The surface this nanobody covers is a mostly helical face of a hemerythrin-like domain-containing protein from Bacteroidota, where charged and polar side chains surround a few hydrophobic ones. The structures and effects described here are predictions from a model, unverified by measurement.

Target sequence: MSTTTEKRVHINDLHSDHMIWLNTLAFCKEEIGIFEKRMGEIAQRNTHQEVMAELEHFQNQYIRQREVIDELRHDLKQHENGLAKEAKEHPIAVDHRLFHDHSGQRDAMQTFEKLYRELKDEFMAWLAKRM

Starting nanobody sequence: QVQLVESGGGLVQPGGSLRLSCVASGFTISYYFMNWFRQAPGKEREFVAGVLVSVDITYYADSVKGRFTVSRDDAKNTVYLQMNSLKPEDTGVYYCKRRLRRTGGDLWGQGTQVTVSS

Predicted complex (target, then binder):
Amino acid sequence: MSTTTEKRVHINDLHSDHMIWLNTLAFCKEEIGIFEKRMGEIAQRNTHQEVMAELEHFQNQYIRQREVIDELRHDLKQHENGLAKEAKEHPIAVDHRLFHDHSGQRDAMQTFEKLYRELKDEFMAWLAKRM
Amino acid sequence: QVQLVESGGGLVQPGGSLRLSCVASGFTISYYFMNWFRQAPGKEREFVAGVLVSVDITYYADSVKGRFTVSRDDAKNTVYLQMNSLKPEDTGVYYCKRRLRRTGGDLWGQGTQVTVSS
């Protein structure tokens, strides 16, 4: 029964989670840029068809991760903007009020982190074999 | 709908130059490996040159290094191939190519003919 998993939290807890998750997403996006530079450097040294196909495979996966990151950032910023509006319009009420926890966003972040780590592990193993 | 359209091919004498364009639509080139291939009559398509656009790193087949240069114009969503010191062996149909994210297949343009002859 899903109603027993919905806890109610203070607005500051939601804000804290949003900030942590936005920082995580920013770091992952920066990390993807580093991997892209590495892939470009490999392409400069090795243009064999097999290597290029593997590079294109990984870059297409990282492009998907960039899209997921942008979607998650958009959703988190939209929710944060809603909280900021509520706090501005009802400052006393919002301080005493409990809110629904964002279990959907938490689940989405956990899924992203798991899949991103799996991709990164695969990529790093591939780099080790190709080095 | 995603599409690549090449242009700029033509007939040129040995030692001449041509600039090819590949205009992308339906996606932004900013993140992709964008590659040029060519196919001479009776031969398979062969890699020529490319760029990983997100980090602006270019790479070239040994046969064209120093003669060909890849560049891009992000505002026009376009990749260019500047071909200098052209040789008869550079003759062929030149294709722009991107790997499709979801299918594992490739997106190719229709090609533009380059003919180098005296």

Numbering runs sequentially along each chain, without an antibody numbering scheme. At the start, the binder's CDR1 lies over target M39, L55 and I63, CDR2 follows the helix from E36 to Q44, and CDR3 brings positive charges toward E56 and E67. Every mutation is in the binder, and each trial is compared with the template, the best design so far.

Q: Up, down or flat: predicted binding after Y59S/R99Y?

A: Down, sharply. In the template, CDR2's Y59 rests against target A43, Q44 and M52, and CDR3's R99 lies along target E56. Serine cannot cover the area of a ring, and tyrosine removes a positive charge beside an acid. Either could matter, but the model cannot place this variant reliably, so its new contacts are unknown.

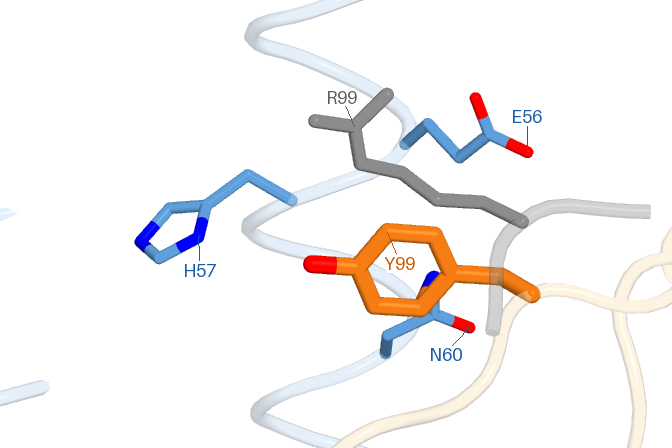
R99Y near target E56, H57 and N60, with the old side chain gray, the new one orange and the target's residues blue. Here and below, any dashes link polar atoms that lie close in one sampled model; the text counts only contacts that most of the models share.

Q: Is the Y31E/N35V variant predicted to be a stronger binder than the template?

A: No, much weaker, with no dependable pose. Both positions belong to CDR1. Y31 leans on target I63 and R66 and hydrogen-bonds through its backbone to Q59, while N35 only grazes target M52 and E56. Glutamate is plausibly a poor substitute for a ring over I63, though the valine may contribute too.

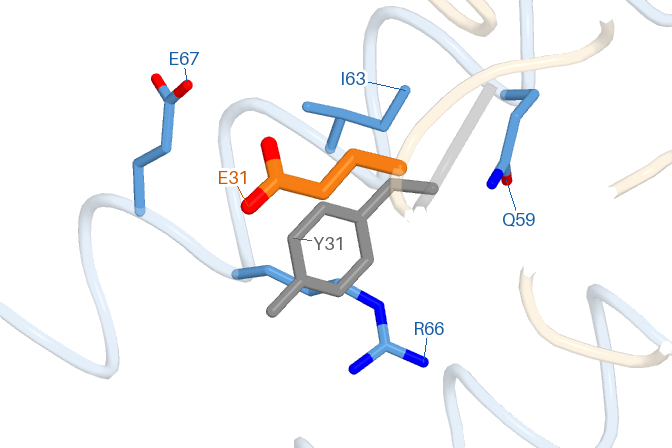
Y31E laid onto the template's pose, near target Q59, I63, R66 and E67.

Q: Should we expect Y31N/N35G to boost binding?

A: No, expect a steep decline. Asparagine adds no charge at position 31, yet the complex is again uncertain. Lost aromatic surface against target I63 and R66 would fit both trials. However, both also replace N35, and glycine there could loosen the binder's own structure.

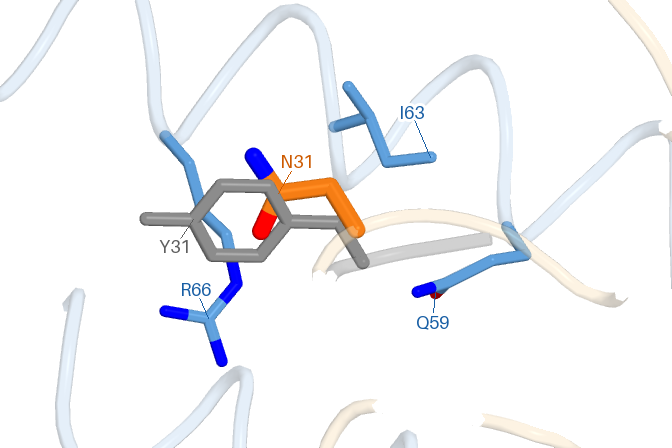
Y31N laid onto the template's pose, near target Q59, I63 and R66.

Q: Would you expect F33R/N35H to help this binder engage the target?

A: No, it should hinder engagement badly. CDR1's F33 nestles among target M39, M52, L55, E56 and Q59. Arginine would bring a charge into this partly oily patch, while histidine adds bulk at the peripheral position 35. No trustworthy arrangement emerges to separate their effects.

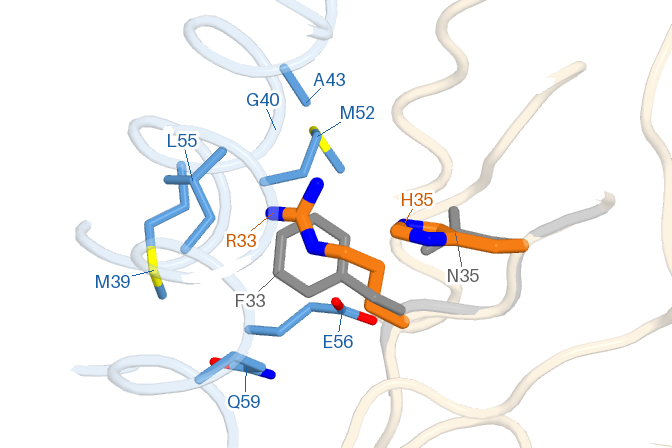
F33R/N35H laid onto the template's pose, near target M39, M52, L55, E56 and Q59.

Q: How would you characterise the predicted effect of L52I/Y59F/R99L on binding?

A: Unfavourable: modelled binding suffers. CDR2's L52 contacts target E36 and Q59, and isoleucine moves its branch closer to the backbone. Y59 loses only its hydroxyl, while R99 loses its charge beside target E56. The variant's position is unresolved, so we cannot single out a cause.

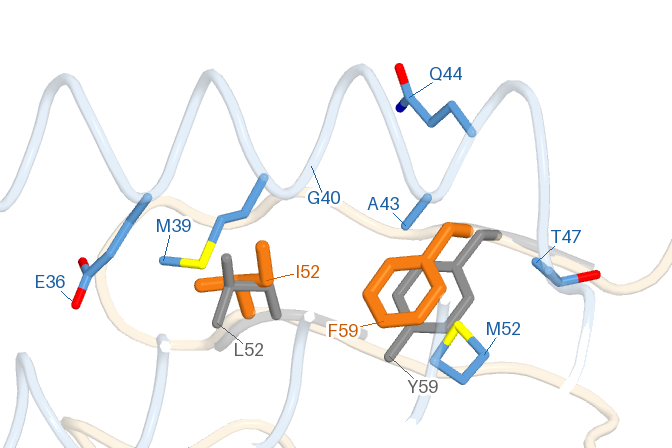
Y59F and L52I near target E36, M39, A43, Q44 and M52.

Q: After F33R/L52G/S54F, how well is this binder predicted to bind?

A: Probably far less well than before. Arginine again replaces the F33 ring, glycine strips away the side chain that meets target E36 and Q59, and phenylalanine cannot make the hydrogen bond from CDR2's S54 to target E36. The model settles on no clear complex, and all three mutations remain suspects.

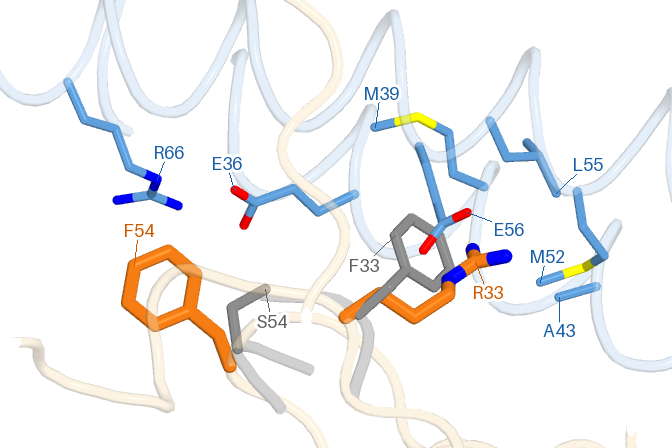
F33R and S54F laid onto the template's pose, near target E36, M39, L55 and E56.

Q: Up, down or flat: predicted binding after L100M?

A: Up. This CDR3 position only brushes target N60, whether it holds leucine or methionine, so the contacts do not explain the gain. A more flexible, unbranched side chain might suit the loop, but that is conjecture. L100M joins the template.

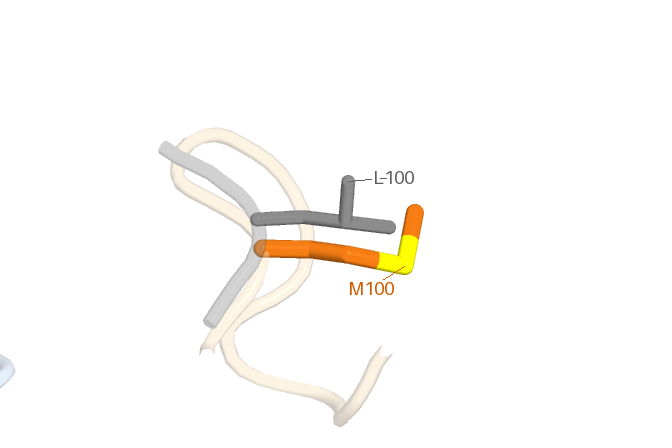
L100M, with no target residue close enough to be drawn.

Q: Is the I29S/Y59F variant predicted to be a stronger binder than the template?

A: No, much weaker. CDR1's I29 has no lasting contact with the target, and serine just reaches target E67. F59 keeps target A43, Q44 and M52 but loses T47, which tyrosine touches in this template. Elsewhere, Y31 loses its backbone bond to target Q59, Y32 leaves target I63 and F33 leaves target M39. CDR1 seems to loosen with little in return.

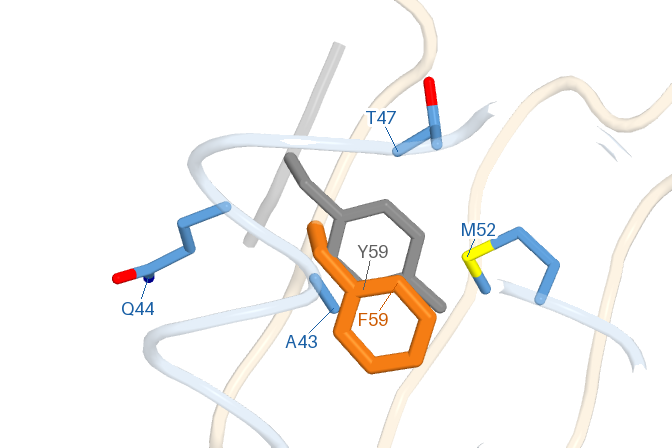
Y59F near target A43, Q44, T47 and M52.

Q: Should we expect L52I/S54F/Y59F to boost binding?

A: No, expect a large decline. All three mutations fall in CDR2, which spans the target from E36 to M52. The starkest chemical change replaces S54's small hydrogen-bond donor with a bulky ring beside target E36. That is a plausible cost, but there is no credible pose to check it against.

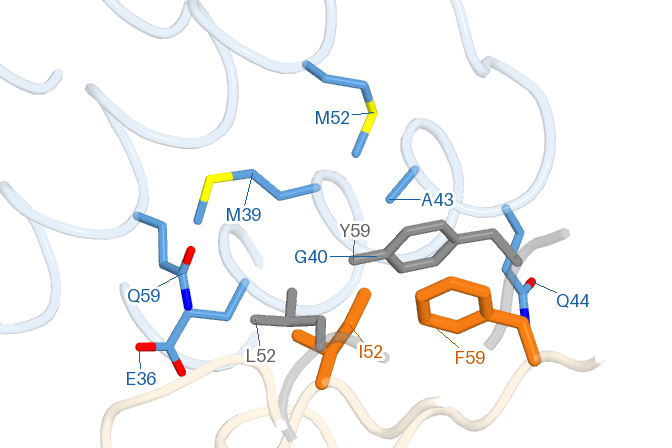
Y59F and L52I near target E36, A43, Q44, M52 and Q59.

Q: Would you expect S54F/R99L to help this binder engage the target?

A: No, it should greatly hinder engagement. In the current template, R99 forms a salt bridge with target E56 and a backbone hydrogen bond to target N60, while S54 bonds to target E36. Both acids would lose a polar partner and face a hydrophobic one, which may explain why the model cannot seat the binder.

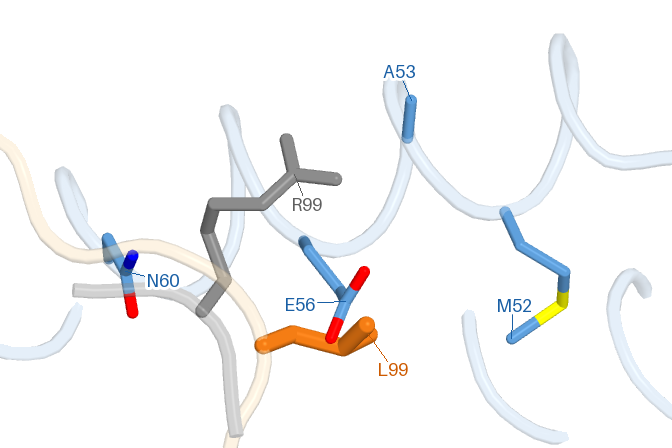
R99L laid onto the template's pose, near target M52, A53, E56 and N60.

Q: How would you characterise the predicted effect of Y59F alone?

A: Strongly unfavourable: modelled binding suffers, and the placement becomes uncertain. Y59 lies against target A43, Q44, T47 and M52, and only its hydroxyl is removed. That group has no identified hydrogen bond to the target, so the contacts do not explain so large a loss. Still, in this template, the mutation is costly by itself.

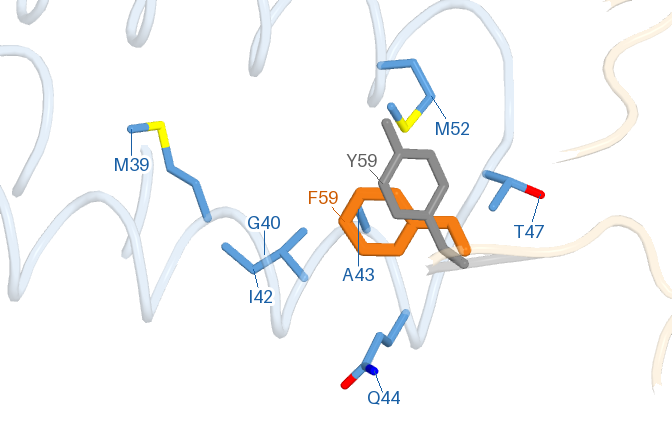
Y59F laid onto the template's pose, near target A43, Q44, T47 and M52.

Q: After I29S/L52I/Y59F, how well is this binder predicted to bind?

A: Probably better than before, and all three mutations join the template. The binder shifts on the target. S29 now hydrogen-bonds to target E67, I52 keeps target E36 while trading Q59 for M39, and F59 trades target T47 for L55, a good hydrophobic partner for its ring. Y31 gains hydrogen bonds to target K29 and D70 and leans against E67.

The CDR1 contacts lost with I29S/Y59F are lost here too, but now there is compensation. The two variants differ only by L52I, so isoleucine makes the difference in this setting, perhaps by allowing the new seating.

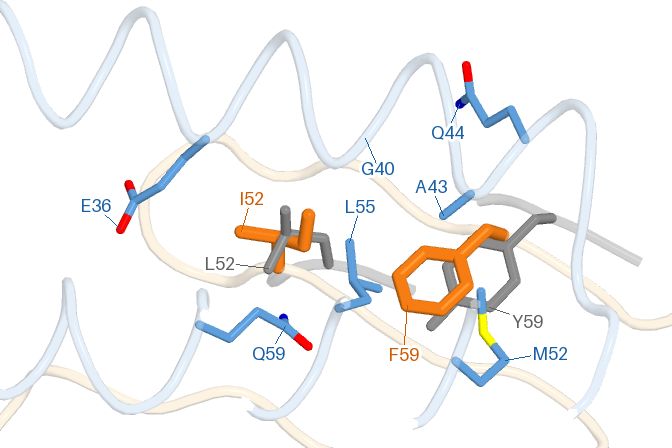
Y59F and L52I near target E36, A43, Q44, M52, L55 and Q59.

Q: Up, down or flat: predicted binding after Y31F?

A: Down, by a wide margin. Y31 bonds to target K29 and D70 and lies across I63, R66, E67 and D70. Phenylalanine barely reaches target I63 and D70. Binder S29 also loses its bond to target E67, I52 its contact with target E36, and R101 its salt bridge with target E71. The hydroxyl, which can both donate and accept hydrogen bonds, appears to hold the ring in place.

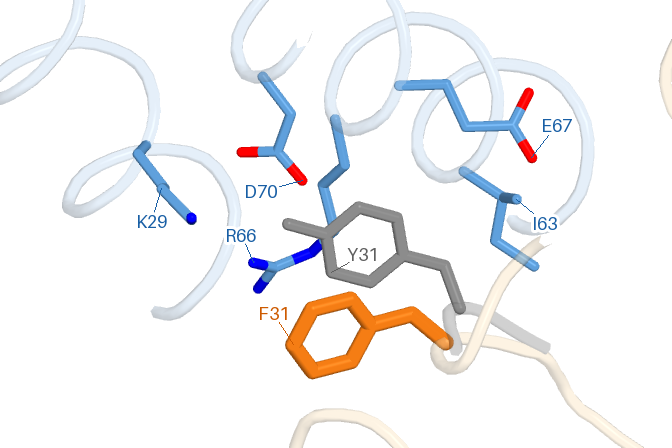
Y31F near target K29, I63, R66, E67 and D70.

Q: Is the F59A/R101K variant predicted to be a stronger binder than the template?

A: No, far weaker, and its pose is unreliable. Alanine removes the ring covering target A43, Q44, M52 and L55. CDR3's R101 forms salt bridges with target E67 and E71, though it also sits near the positive R64. Lysine keeps the charge but lacks arginine's broad bonding group. The missing ring looks the larger loss, but neither mutation is tested alone.

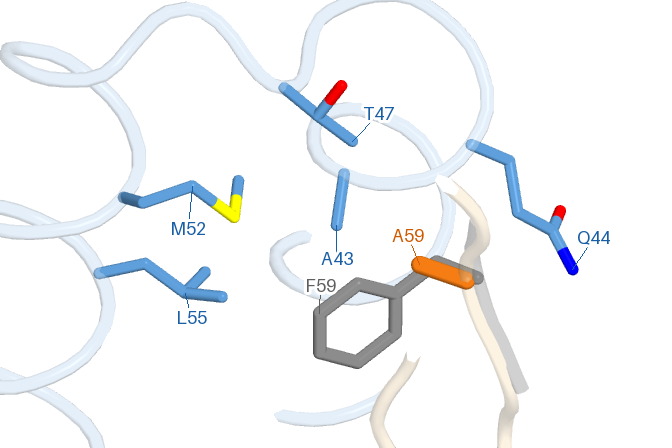
F59A laid onto the template's pose, near target A43, Q44, M52 and L55.

Q: Should we expect V51R/R99N to boost binding?

A: Yes, a boost is likely, and both mutations enter the template. CDR2 position 51 only skims target Q59 before and after. R99, which since the shift contacts target N60 without bridging to E56, becomes an asparagine that lightly touches N60 and I63. Binder N35 loses a hydrogen bond to target E56, and R101 loses both its close contact with target E67 and its proximity to R64. Relief of that repulsion could help, but the contacts give no clear explanation, and neither mutation can take sole credit.

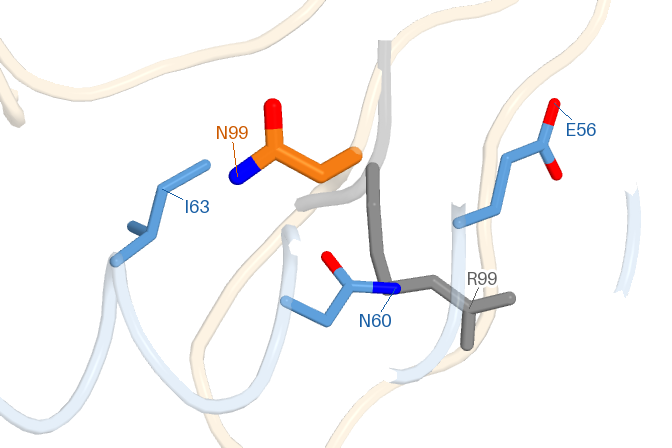
R99N near target E56, N60 and I63.

Q: Would you expect Y31T to help this binder engage the target?

A: No, it should hinder engagement severely. Threonine holds no steady contact with the target, so the bonds to K29 and D70 and the cover over I63, R66 and E67 disappear. Binder S29 loses its bond to target E67 as well. A hydroxyl evidently needs tyrosine's reach to be useful here.

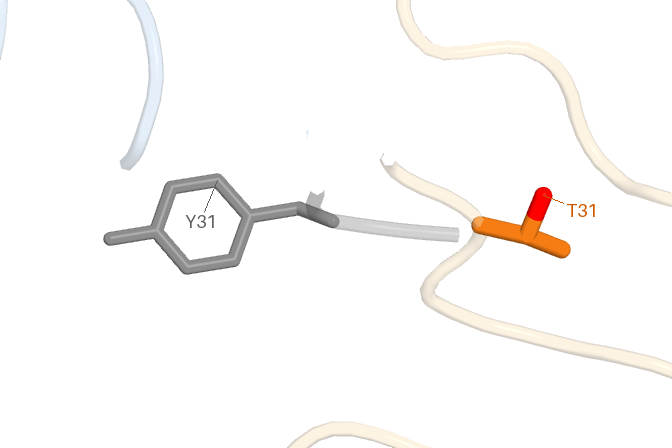
Y31T, with the old binder laid onto the new pose and no target residue close enough to be drawn.

Q: How would you characterise the predicted effect of Y31D/F59V/K97N on binding?

A: Very unfavourable: modelled binding suffers, with no convincing complex. Aspartate puts a short acid where Y31 meets target E67 and D70. Valine shrinks the ring over target M52 and L55, and asparagine removes the salt bridge from CDR3's K97 to target E56. Any of these could contribute.

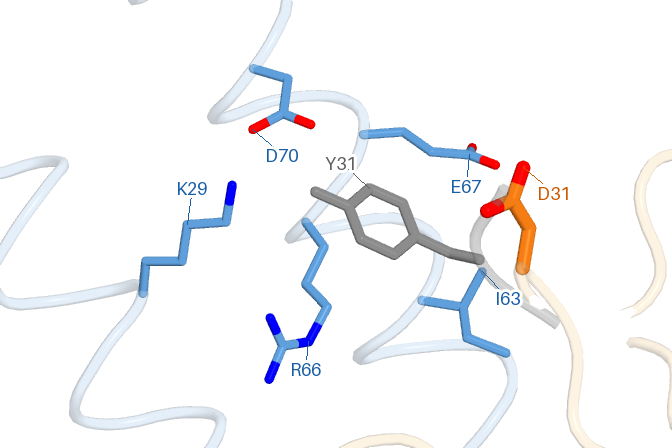
Y31D laid onto the template's pose, near target K29, I63, R66, E67 and D70.

Q: After Y31H/F59Y, how well is this binder predicted to bind?

A: Probably much less well than before. Of Y31's target partners, histidine retains only R66, and binder S29 loses its bond to target E67. Y59 gains a hydrogen bond to target Q59 but gives up M52. Binder F33 moves from target E56 toward E36 and I63, and V55 leaves target G33. The other replacements of Y31 make histidine the likelier cause, although this pair cannot prove it.

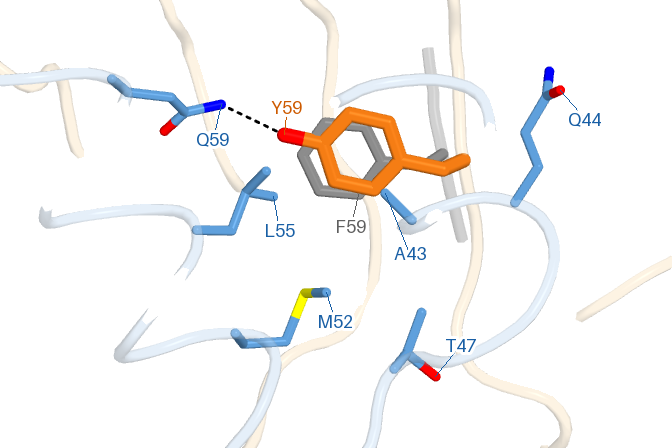
F59Y near target A43, Q44, M52, L55 and Q59.

The best design overall is the template carrying I29S/V51R/L52I/Y59F/R99N/L100M. It is predicted to bind far better than the starting nanobody, and its interface is modelled with confidence.

Final nanobody sequence: QVQLVESGGGLVQPGGSLRLSCVASGFTSSYYFMNWFRQAPGKEREFVAGRIVSVDITFYADSVKGRFTVSRDDAKNTVYLQMNSLKPEDTGVYYCKRNMRRTGGDLWGQGTQVTVSS

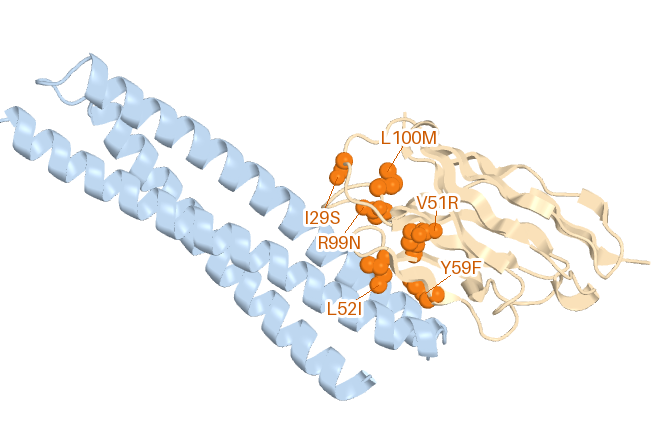
The final complex, with the target pale blue, the binder pale orange and the side chains that differ from the start as orange spheres.

What does this target want from a binder? The predictions most clearly favour tyrosine at binder position 31, its ring over target I63 and R66 and its hydroxyl within reach of K29 and D70. Beside it, a small polar S29 bonds to target E67. They also favour an aromatic at binder position 59, over target A43, M52 and L55. Phenylalanine serves there together with S29 and I52, although it is costly when introduced alone.

With less direct support, the predictions favour hydrophobic I52, V55 and I57 along the target helix from G33 to Q44, a small donor such as S54 for target E36, the F33 ring against target E56, Q59 and N60, and a positive K97 for E56. Binder F47 covers target T47 and M52, while T58 and K65 hydrogen-bond to target Q44. Like charges remain close between binder R102 and target R64, and between binder D106 and target E56, and neither pairing has been tested.

The predictions argue against replacing Y31 and, from combined mutations only, against shrinking position 59, charging position 33, placing a bulky hydrophobe at 54 or replacing N35. They also favour judging mutations in combination, because a side chain that is costly in one pose can belong in another.